# A minibinder against an Arenibacter response regulator

The binder covered a surface of an Arenibacter response regulator where a hydrophobic patch, formed by a loop and the helices beside it, lay between acidic side chains. The binder was a 75-residue helical miniprotein. All structures and binding effects described here were computed, and none were measured.

Target sequence: MKEIPNILLADDDPDDCMFFREALVELSLSAQLTFVNDGEKLIDLLINGTTDLPDILFLDLNMPIKNGVECLTEIKSIEKLKRIPVVIISTSYDSTSADELYRLGAAYYIQKPIGFSQLQDLIFRAIKLVTNKNITRPDKVDFLLSEQ

Starting binder: SLEKLFAKVFAEVVKRIVKKGDVSEDELMKIFNEALASFEKQTAGADLSEEEALEKFEKIAERDLRYFLKQKRKQ

Predicted structure:
């Protein structure tokens, strides 16, 4: 496992980005965090960026210009990018949409919880599963990360 | 006690950022207890003065309340 994972968050809501950063800081993880605020910038960064690819991408579904489903589809169609573990994060859960995201290759799905401590727990669990345990294609029954 | 001081600080944060009726008493109590748990986790093994502890708790409480309010509006 990489000692200092590179974490990328794609989310157009600046408040959600701020809360995500705070959740990581409080977890005391030695991690590098990068943000992009739309899907087109996300794809450009991944294709044309000069930095290493992320160890884990948290991808919001509702972004302008290019939404999260479009981003996931494109990422999984590009040979050098398709190995990036993608964790979907969304305000709602719909089983039909989640099934499609799993088929497209997403690793996990997080429904944004109402409480901050629950958000922090879900982010931690996703990072642990992906970067520590290297479980990036779980069985479908484990795809949705839910509050315990 | 320090917990009573935290409750007073929490009430002051609620007055500042929560509009009357936006959050139930049960929701506020849950948020307070989770903020207290977060404080305990973040400060385990730290030697904080009372003033430092109150400032740290206030920041946690405000963050948790603002997050809750944002998510509740999205429903």

On the target, the patch comprised F19, I114, G115, F116 and L119, with D13, D15 and D16 on one flank and E22 and E26 on the other. Binder helix 3 lay across it, presenting R63, Y67, F68, K70, Q71 and K74, while helix 2 contributed E34 and Q42. Each candidate was made from, and compared with, the best design up to that point, called the parent.

## The edges of the interface

The R63L substitution was predicted to reduce affinity for the target. Binder R63 had packed against target F19 and F116 while forming salt bridges with E22 and E26. Leucine kept the aromatic contacts and lay against E22, but could not pair with a carboxylate. The loss of charge pairing was the likely cost, and arginine stayed.

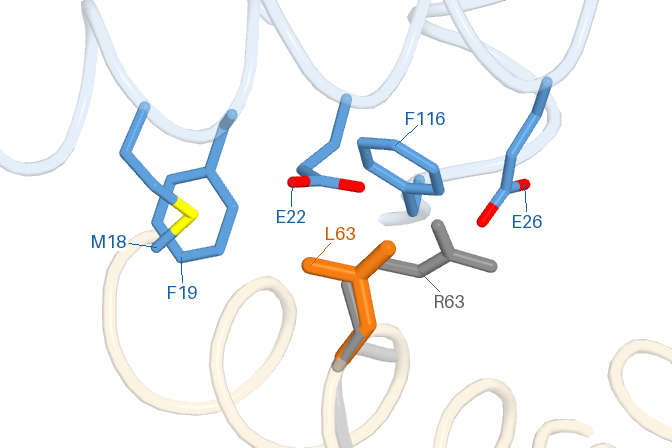
R63L near target F19, E22, E26 and F116, with the old side chain in gray, the new one in orange and target residues in blue. The close-ups each come from a single predicted structure, whose polar contacts are dashed; the text goes by what most predictions agree on, which may be fewer bonds.

Once E34Y was introduced, the design became a weaker binder in the model. The glutamate had hydrogen-bonded to target Q118. Tyrosine instead rested against I114, G115 and Q118, and binder Q71 lost its contact with I114. The added packing apparently did not make up for what was given away.

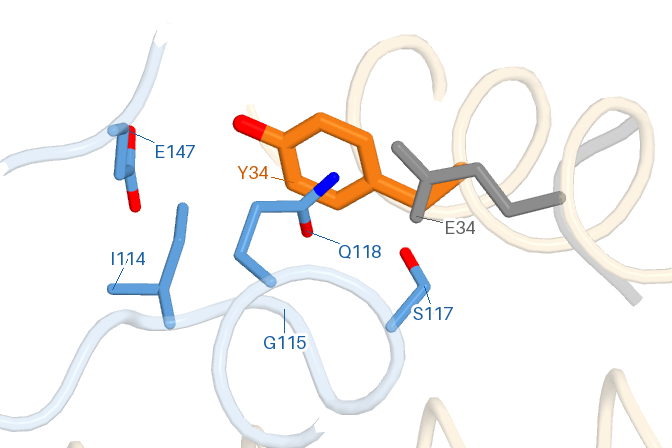
E34Y beside target I114, G115, S117 and Q118.

As for R63H+D64Q+F68M+K74Y, this candidate was predicted to bind far more loosely, and it could not be placed reliably on the target. It replaced R63 and K74, which had formed salt bridges on opposite flanks, along with F68, which lay against target I114, and D64, which only grazed F116. Weakening both flanks at once was a plausible cause, but no single substitution could be blamed.

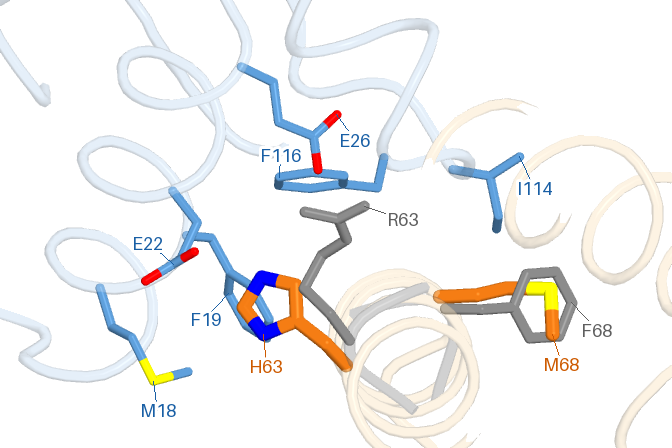
R63H and F68M with target F19, E22, E26, I114 and F116.

When introduced into this binder, E34N had essentially no effect on predicted binding. The hydrogen bond to target Q118 disappeared, and the shorter, neutral asparagine only brushed S117 and Q118. That bond, as glutamate made it, therefore seemed to be worth little.

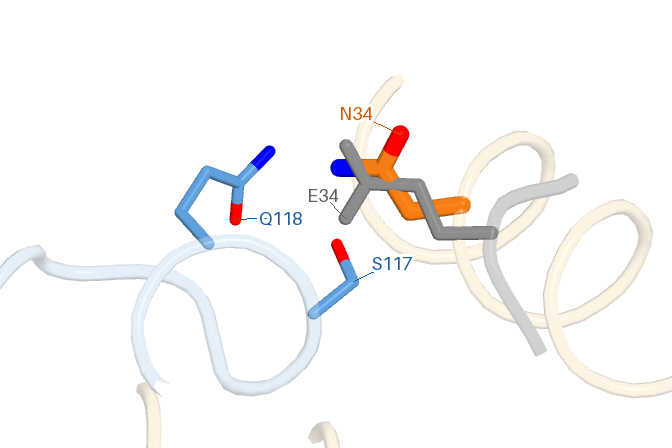
E34N next to target S117 and Q118.

With K19R, computed binding stayed put. Binder position 19 sat in a loop, where neither lysine nor arginine made lasting contact with the target, so exchanging one positive side chain for another had little to act on.

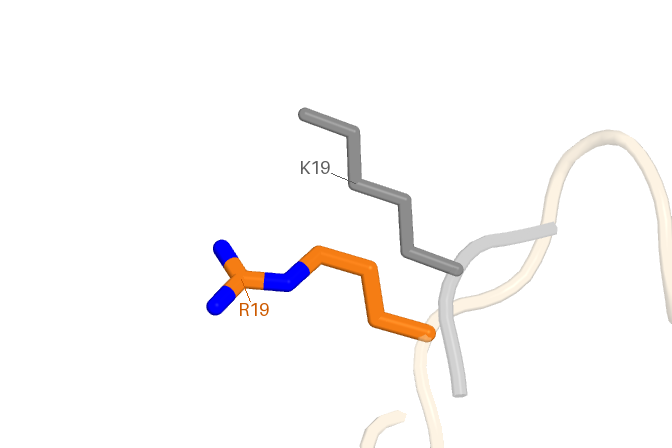
K19R, with no target residue close enough to be drawn.

## The hydrophobic patch

The Y67W variant looked like neither a better nor a worse binder than the parent in the predictions. Binder Y67 sat in the middle of the interface, against target F19, I114, G115, F116 and L119, with a hydrogen bond to the backbone of P113. Tryptophan kept that bond and most of the packing, exchanging I114 for K112. Elsewhere, binder E34 gained a hydrogen bond to S117 and R63 settled against E22. The site seemed to accept either aromatic ring bearing a hydrogen-bond donor, and tyrosine was retained.

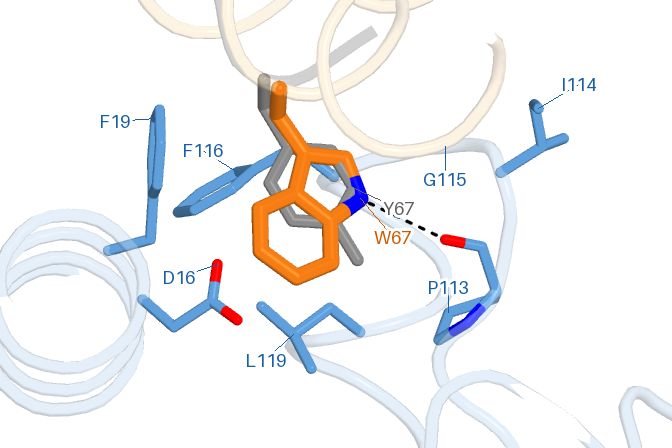
Y67W among target F19, P113, I114, G115, F116 and L119.

The Q42K+D64P+Y67F+F68A combination was predicted to reduce affinity sharply, and no dependable bound arrangement emerged. In the parent, Q42 had hydrogen-bonded to target E26, Y67 to the P113 backbone, and F68 had covered I114. Phenylalanine lacks tyrosine's hydroxyl, alanine offers little surface, and proline at 64 would be expected to disturb helix 3. Any of these could have contributed.

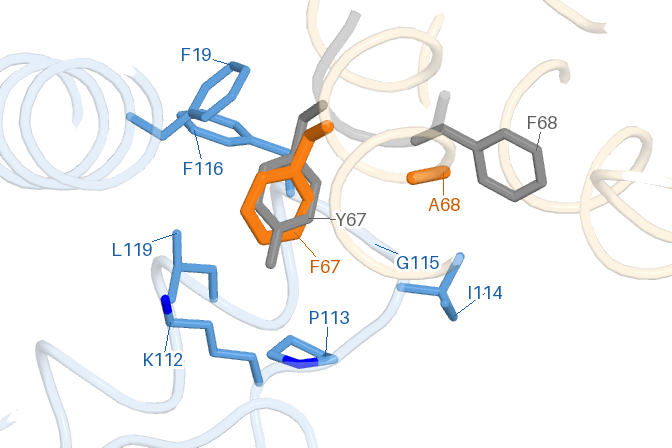
Y67F and F68A with target F19, P113, I114 and F116.

Once E34D+D64P+Y67P+Q71N was introduced, the design became a far weaker predicted binder, again with no trustworthy placement. The central aromatic ring was gone, and the side chains that had reached target Q118 and I114 were shortened. Because proline cannot donate a backbone hydrogen bond, placing it at both 64 and 67 probably damaged the helix carrying most of the interface, though the effects could not be separated.

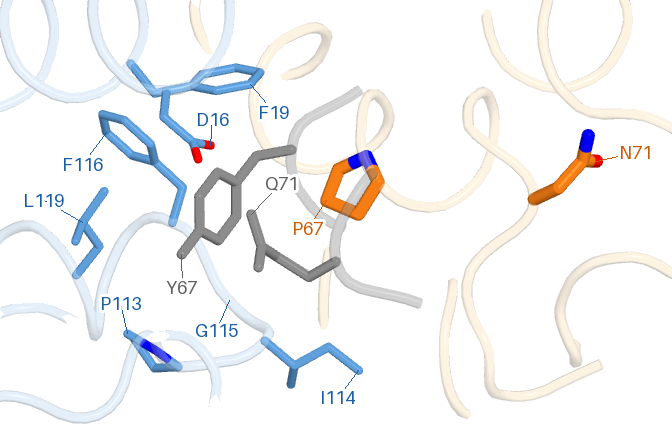
Y67P and Q71N laid onto the parent's pose, near target F19, P113, I114 and F116.

As for R66H+Y67D+K70R+K74S, the model had it binding much more loosely and left its position on the target uncertain. Binder R66 had scarcely reached target F19, but K70 had paired with D13 and D15, and K74 with D13 and D16. Serine could not supply that charge, and aspartate at 67 brought a carboxylate to a hydrophobic site next to an acidic cluster. Both were reasonable suspects, though neither was tested alone.

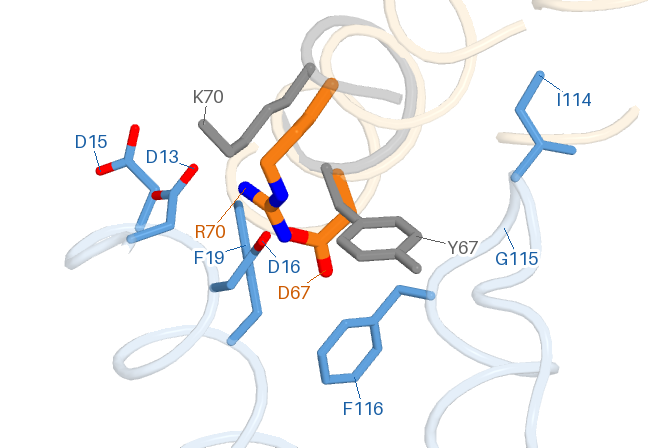
Y67D and K70R laid onto the parent's pose, near target D13, D15, D16, F19 and F116.

When introduced together, E34D+Y67F+F68R+Q71V severely impaired predicted binding, although the binder still docked. D34 hydrogen-bonded to target S117 and Q118, R68 and V71 both stayed against I114, and R63 gained contact with E22. F67 preserved the tyrosine's packing but lost its bond to the P113 backbone. That loss, or a charged arginine next to hydrophobic I114, may have mattered, but the largely preserved contacts did not settle the question.

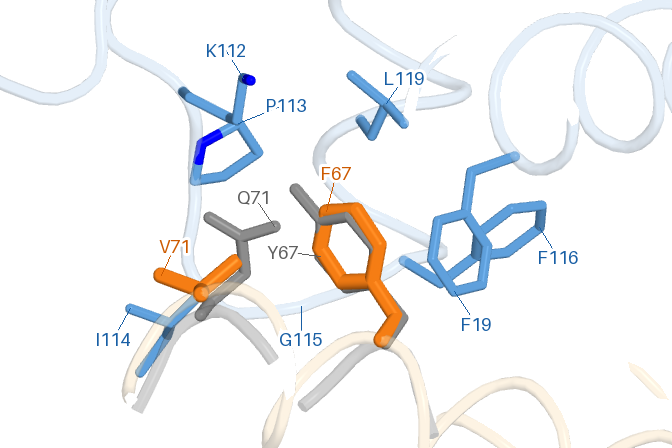
Y67F and Q71V with target F19, P113, I114, G115 and F116.

## Position 34 and the periphery

With E34D alone, predicted binding went up, and this candidate became the parent. Aspartate hydrogen-bonded to target Q118 just as glutamate had, so the contacts themselves did not explain the gain. S117 and Q118 lie at the start of a target helix, a setting that generally suits a negative charge, and a shorter carboxylate has less flexibility to lose on binding. That reading would fit asparagine, short but uncharged, having brought no benefit. It also suggested that the earlier combinations containing E34D had suffered from their other substitutions.

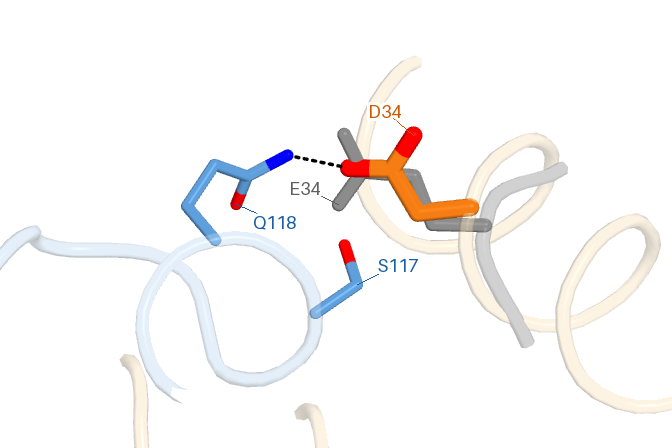
E34D next to target S117 and Q118.

The D34H variant looked like a much worse binder than the new parent in the model. Histidine hydrogen-bonded to target S117 in place of Q118, so a polar contact alone was evidently not enough. Like tyrosine before it, histidine put a ring where a compact negative charge seemed to be preferred. Aspartate stayed.

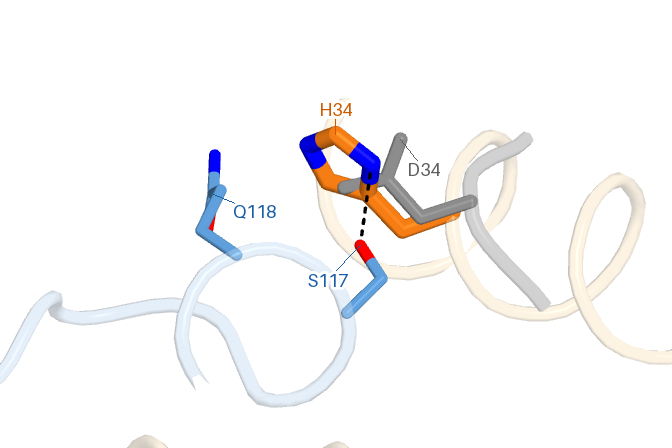
D34H beside target S117 and Q118.

The E50L substitution was computed to be neutral with respect to affinity. Although position 50 belonged to binder helix 3, neither glutamate nor leucine there engaged the target consistently, and the change in charge and hydrophobicity went unrewarded.

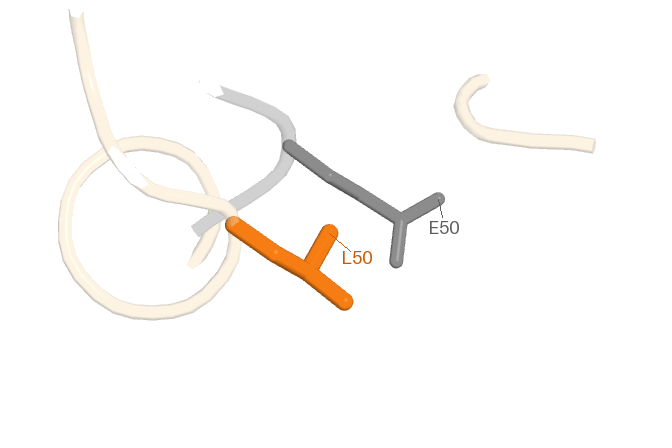
E50L, with no target residue near enough to be drawn.

Once K41F was introduced, the design was neither a tighter nor a weaker predicted binder. The lysine on helix 2 had made no persistent target contact, and phenylalanine only skimmed target E26, a poor partner for a nonpolar ring. Lysine was kept.

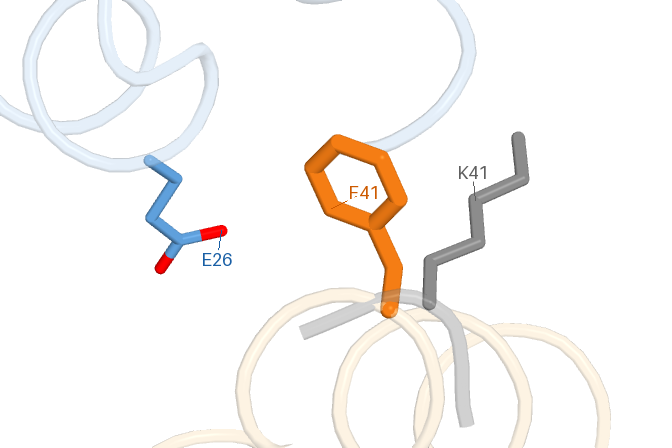
K41F near target E26.

## The acidic flanks and their neighbors

As for R63F+Y67Q+F68V+K74S, it was predicted to bind far more loosely, with no credible docking position. In this parent, R63 paired with target E26, while K74 paired with D16 and lay against T91. The candidate removed both charges together with the aromatic rings at 67 and 68. Center and flanks were stripped at once, so their shares of the loss remained unknown.

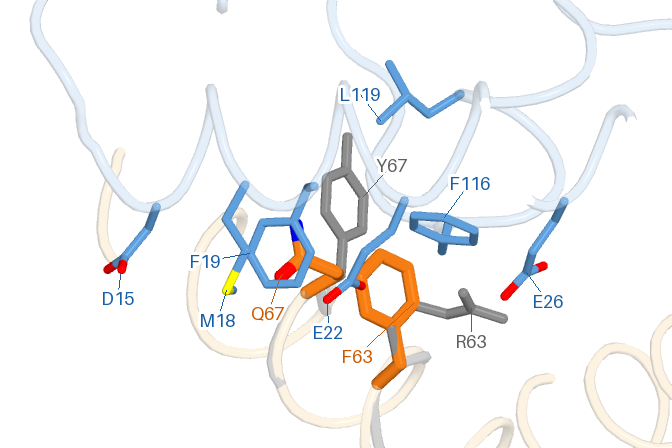
Y67Q and R63F laid onto the parent's pose, near target F19, E22, E26, F116 and L119.

When introduced together, F6L+I17L+Q42V+K74R improved predicted binding, and the candidate became the parent. Positions 6 and 17, on binder helix 1, had no regular contact with the target before or after. V42 gave up glutamine's hydrogen bond to target E26 but still packed against it, and R63 picked up contact with E22. R74 formed salt bridges with both D13 and D16, where the parent's lysine had reached only D16, and it remained against T91 and near the like charge of K112. Arginine's broad guanidinium group is well suited to spanning neighboring carboxylates, making it an attractive explanation. However, none of the four was tested separately, and all were carried forward.

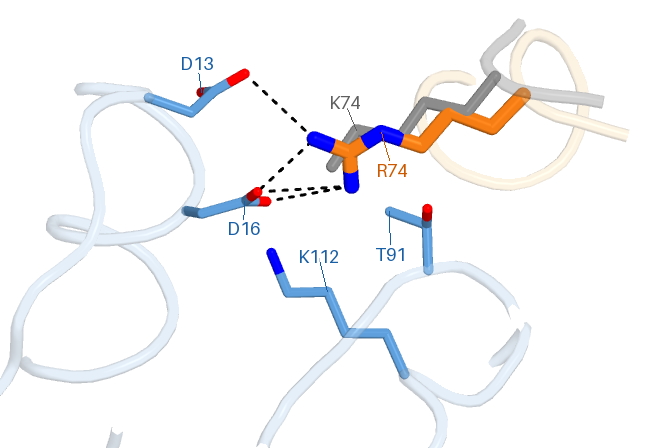
K74R with target D13, D16, T91 and K112.

With Q75R, modelled binding held steady. The binder's terminal glutamine had only grazed target I114, whereas arginine packed against it and hydrogen-bonded to the K112 backbone. The extra contacts brought no clear gain, perhaps because ordering a mobile chain end carries its own cost. Glutamine remained.

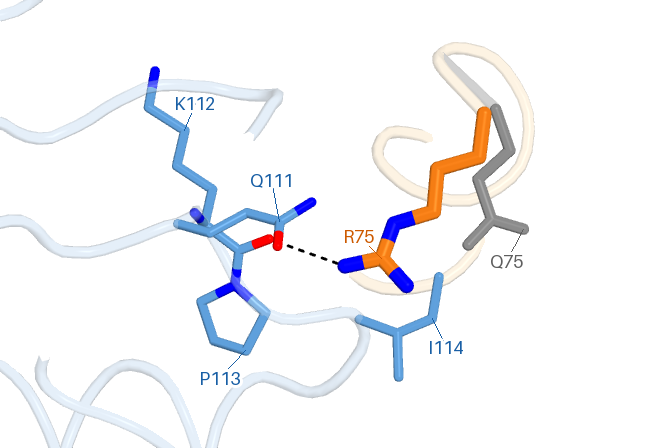
Q75R near target K112, P113 and I114.

The K41F variant, made this time on the current parent, again looked neither better nor worse in predicted binding. Lysine had no stable contact, and the ring once more just brushed target E26. Binder D34 lost a hydrogen bond to S117 that it made in this parent, without evident consequence, and the substitution was not adopted.

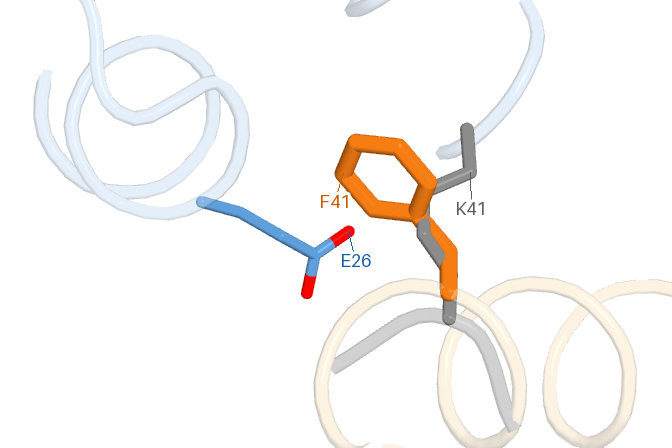
K41F alongside target E26.

The R63Y substitution was predicted to reduce affinity greatly. Tyrosine kept arginine's packing against target F19, E22 and F116 and added M18, while binder R66 came to rest against M18 and F19. The salt bridge to E26, however, was gone. As with leucine, packing apparently could not replace a positive charge beside the target's glutamates, and R63 was retained.

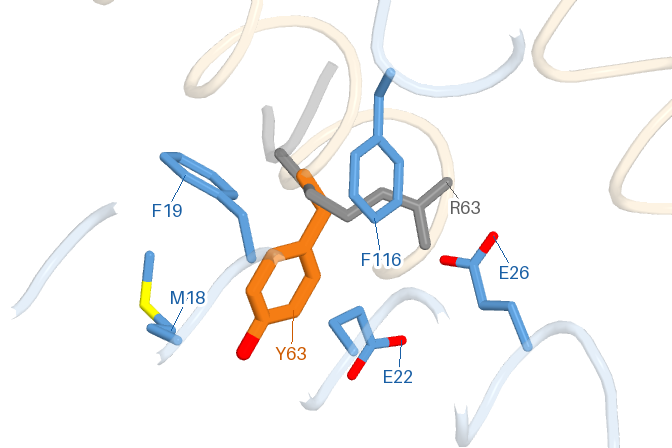
R63Y with target M18, F19, E22, E26 and F116.

## The interface as a whole

The best design was the starting binder with F6L+I17L+E34D+Q42V+K74R. It was predicted to bind far better than the start, and its interface was modelled with confidence.

Final binder: SLEKLLAKVFAEVVKRLVKKGDVSEDELMKIFNDALASFEKVTAGADLSEEEALEKFEKIAERDLRYFLKQKRRQ

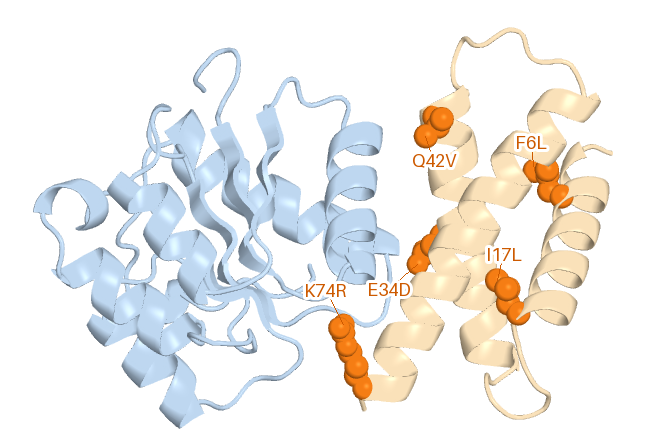
The final complex, with the target in pale blue, the binder in pale orange and the side chains that differ from the start as orange spheres.

At the center, the predictions favored a large aromatic side chain with a hydrogen-bond donor at binder position 67. Tyrosine or tryptophan could cover the patch around target F19 and F116 and reach the P113 backbone. F68 and Q71 added packing against I114, although neither was varied alone.

On the flanks they favored long, positive side chains. R63 was the best supported, packing on F19 and F116 while pairing with E26, and both leucine and tyrosine there lowered predicted affinity. K70 and R74 faced the cluster of D13, D15 and D16, though their individual contributions were not isolated. On helix 2, the preference was for a short acid, D34, beside target S117 and Q118, which in the final model hydrogen-bonded to S117. V42 lay against E26, but had arrived only as part of a group.

The predictions argued against rings at 34 and uncharged replacements at 63. They also disfavored every combination that put proline into helix 3 or changed several of that helix's contact residues at once. The substitutions tried at 19, 41, 50 and 75 made little difference. What this target favored in the models was an aromatic center held between positive charges, with a compact carboxylate at its edge.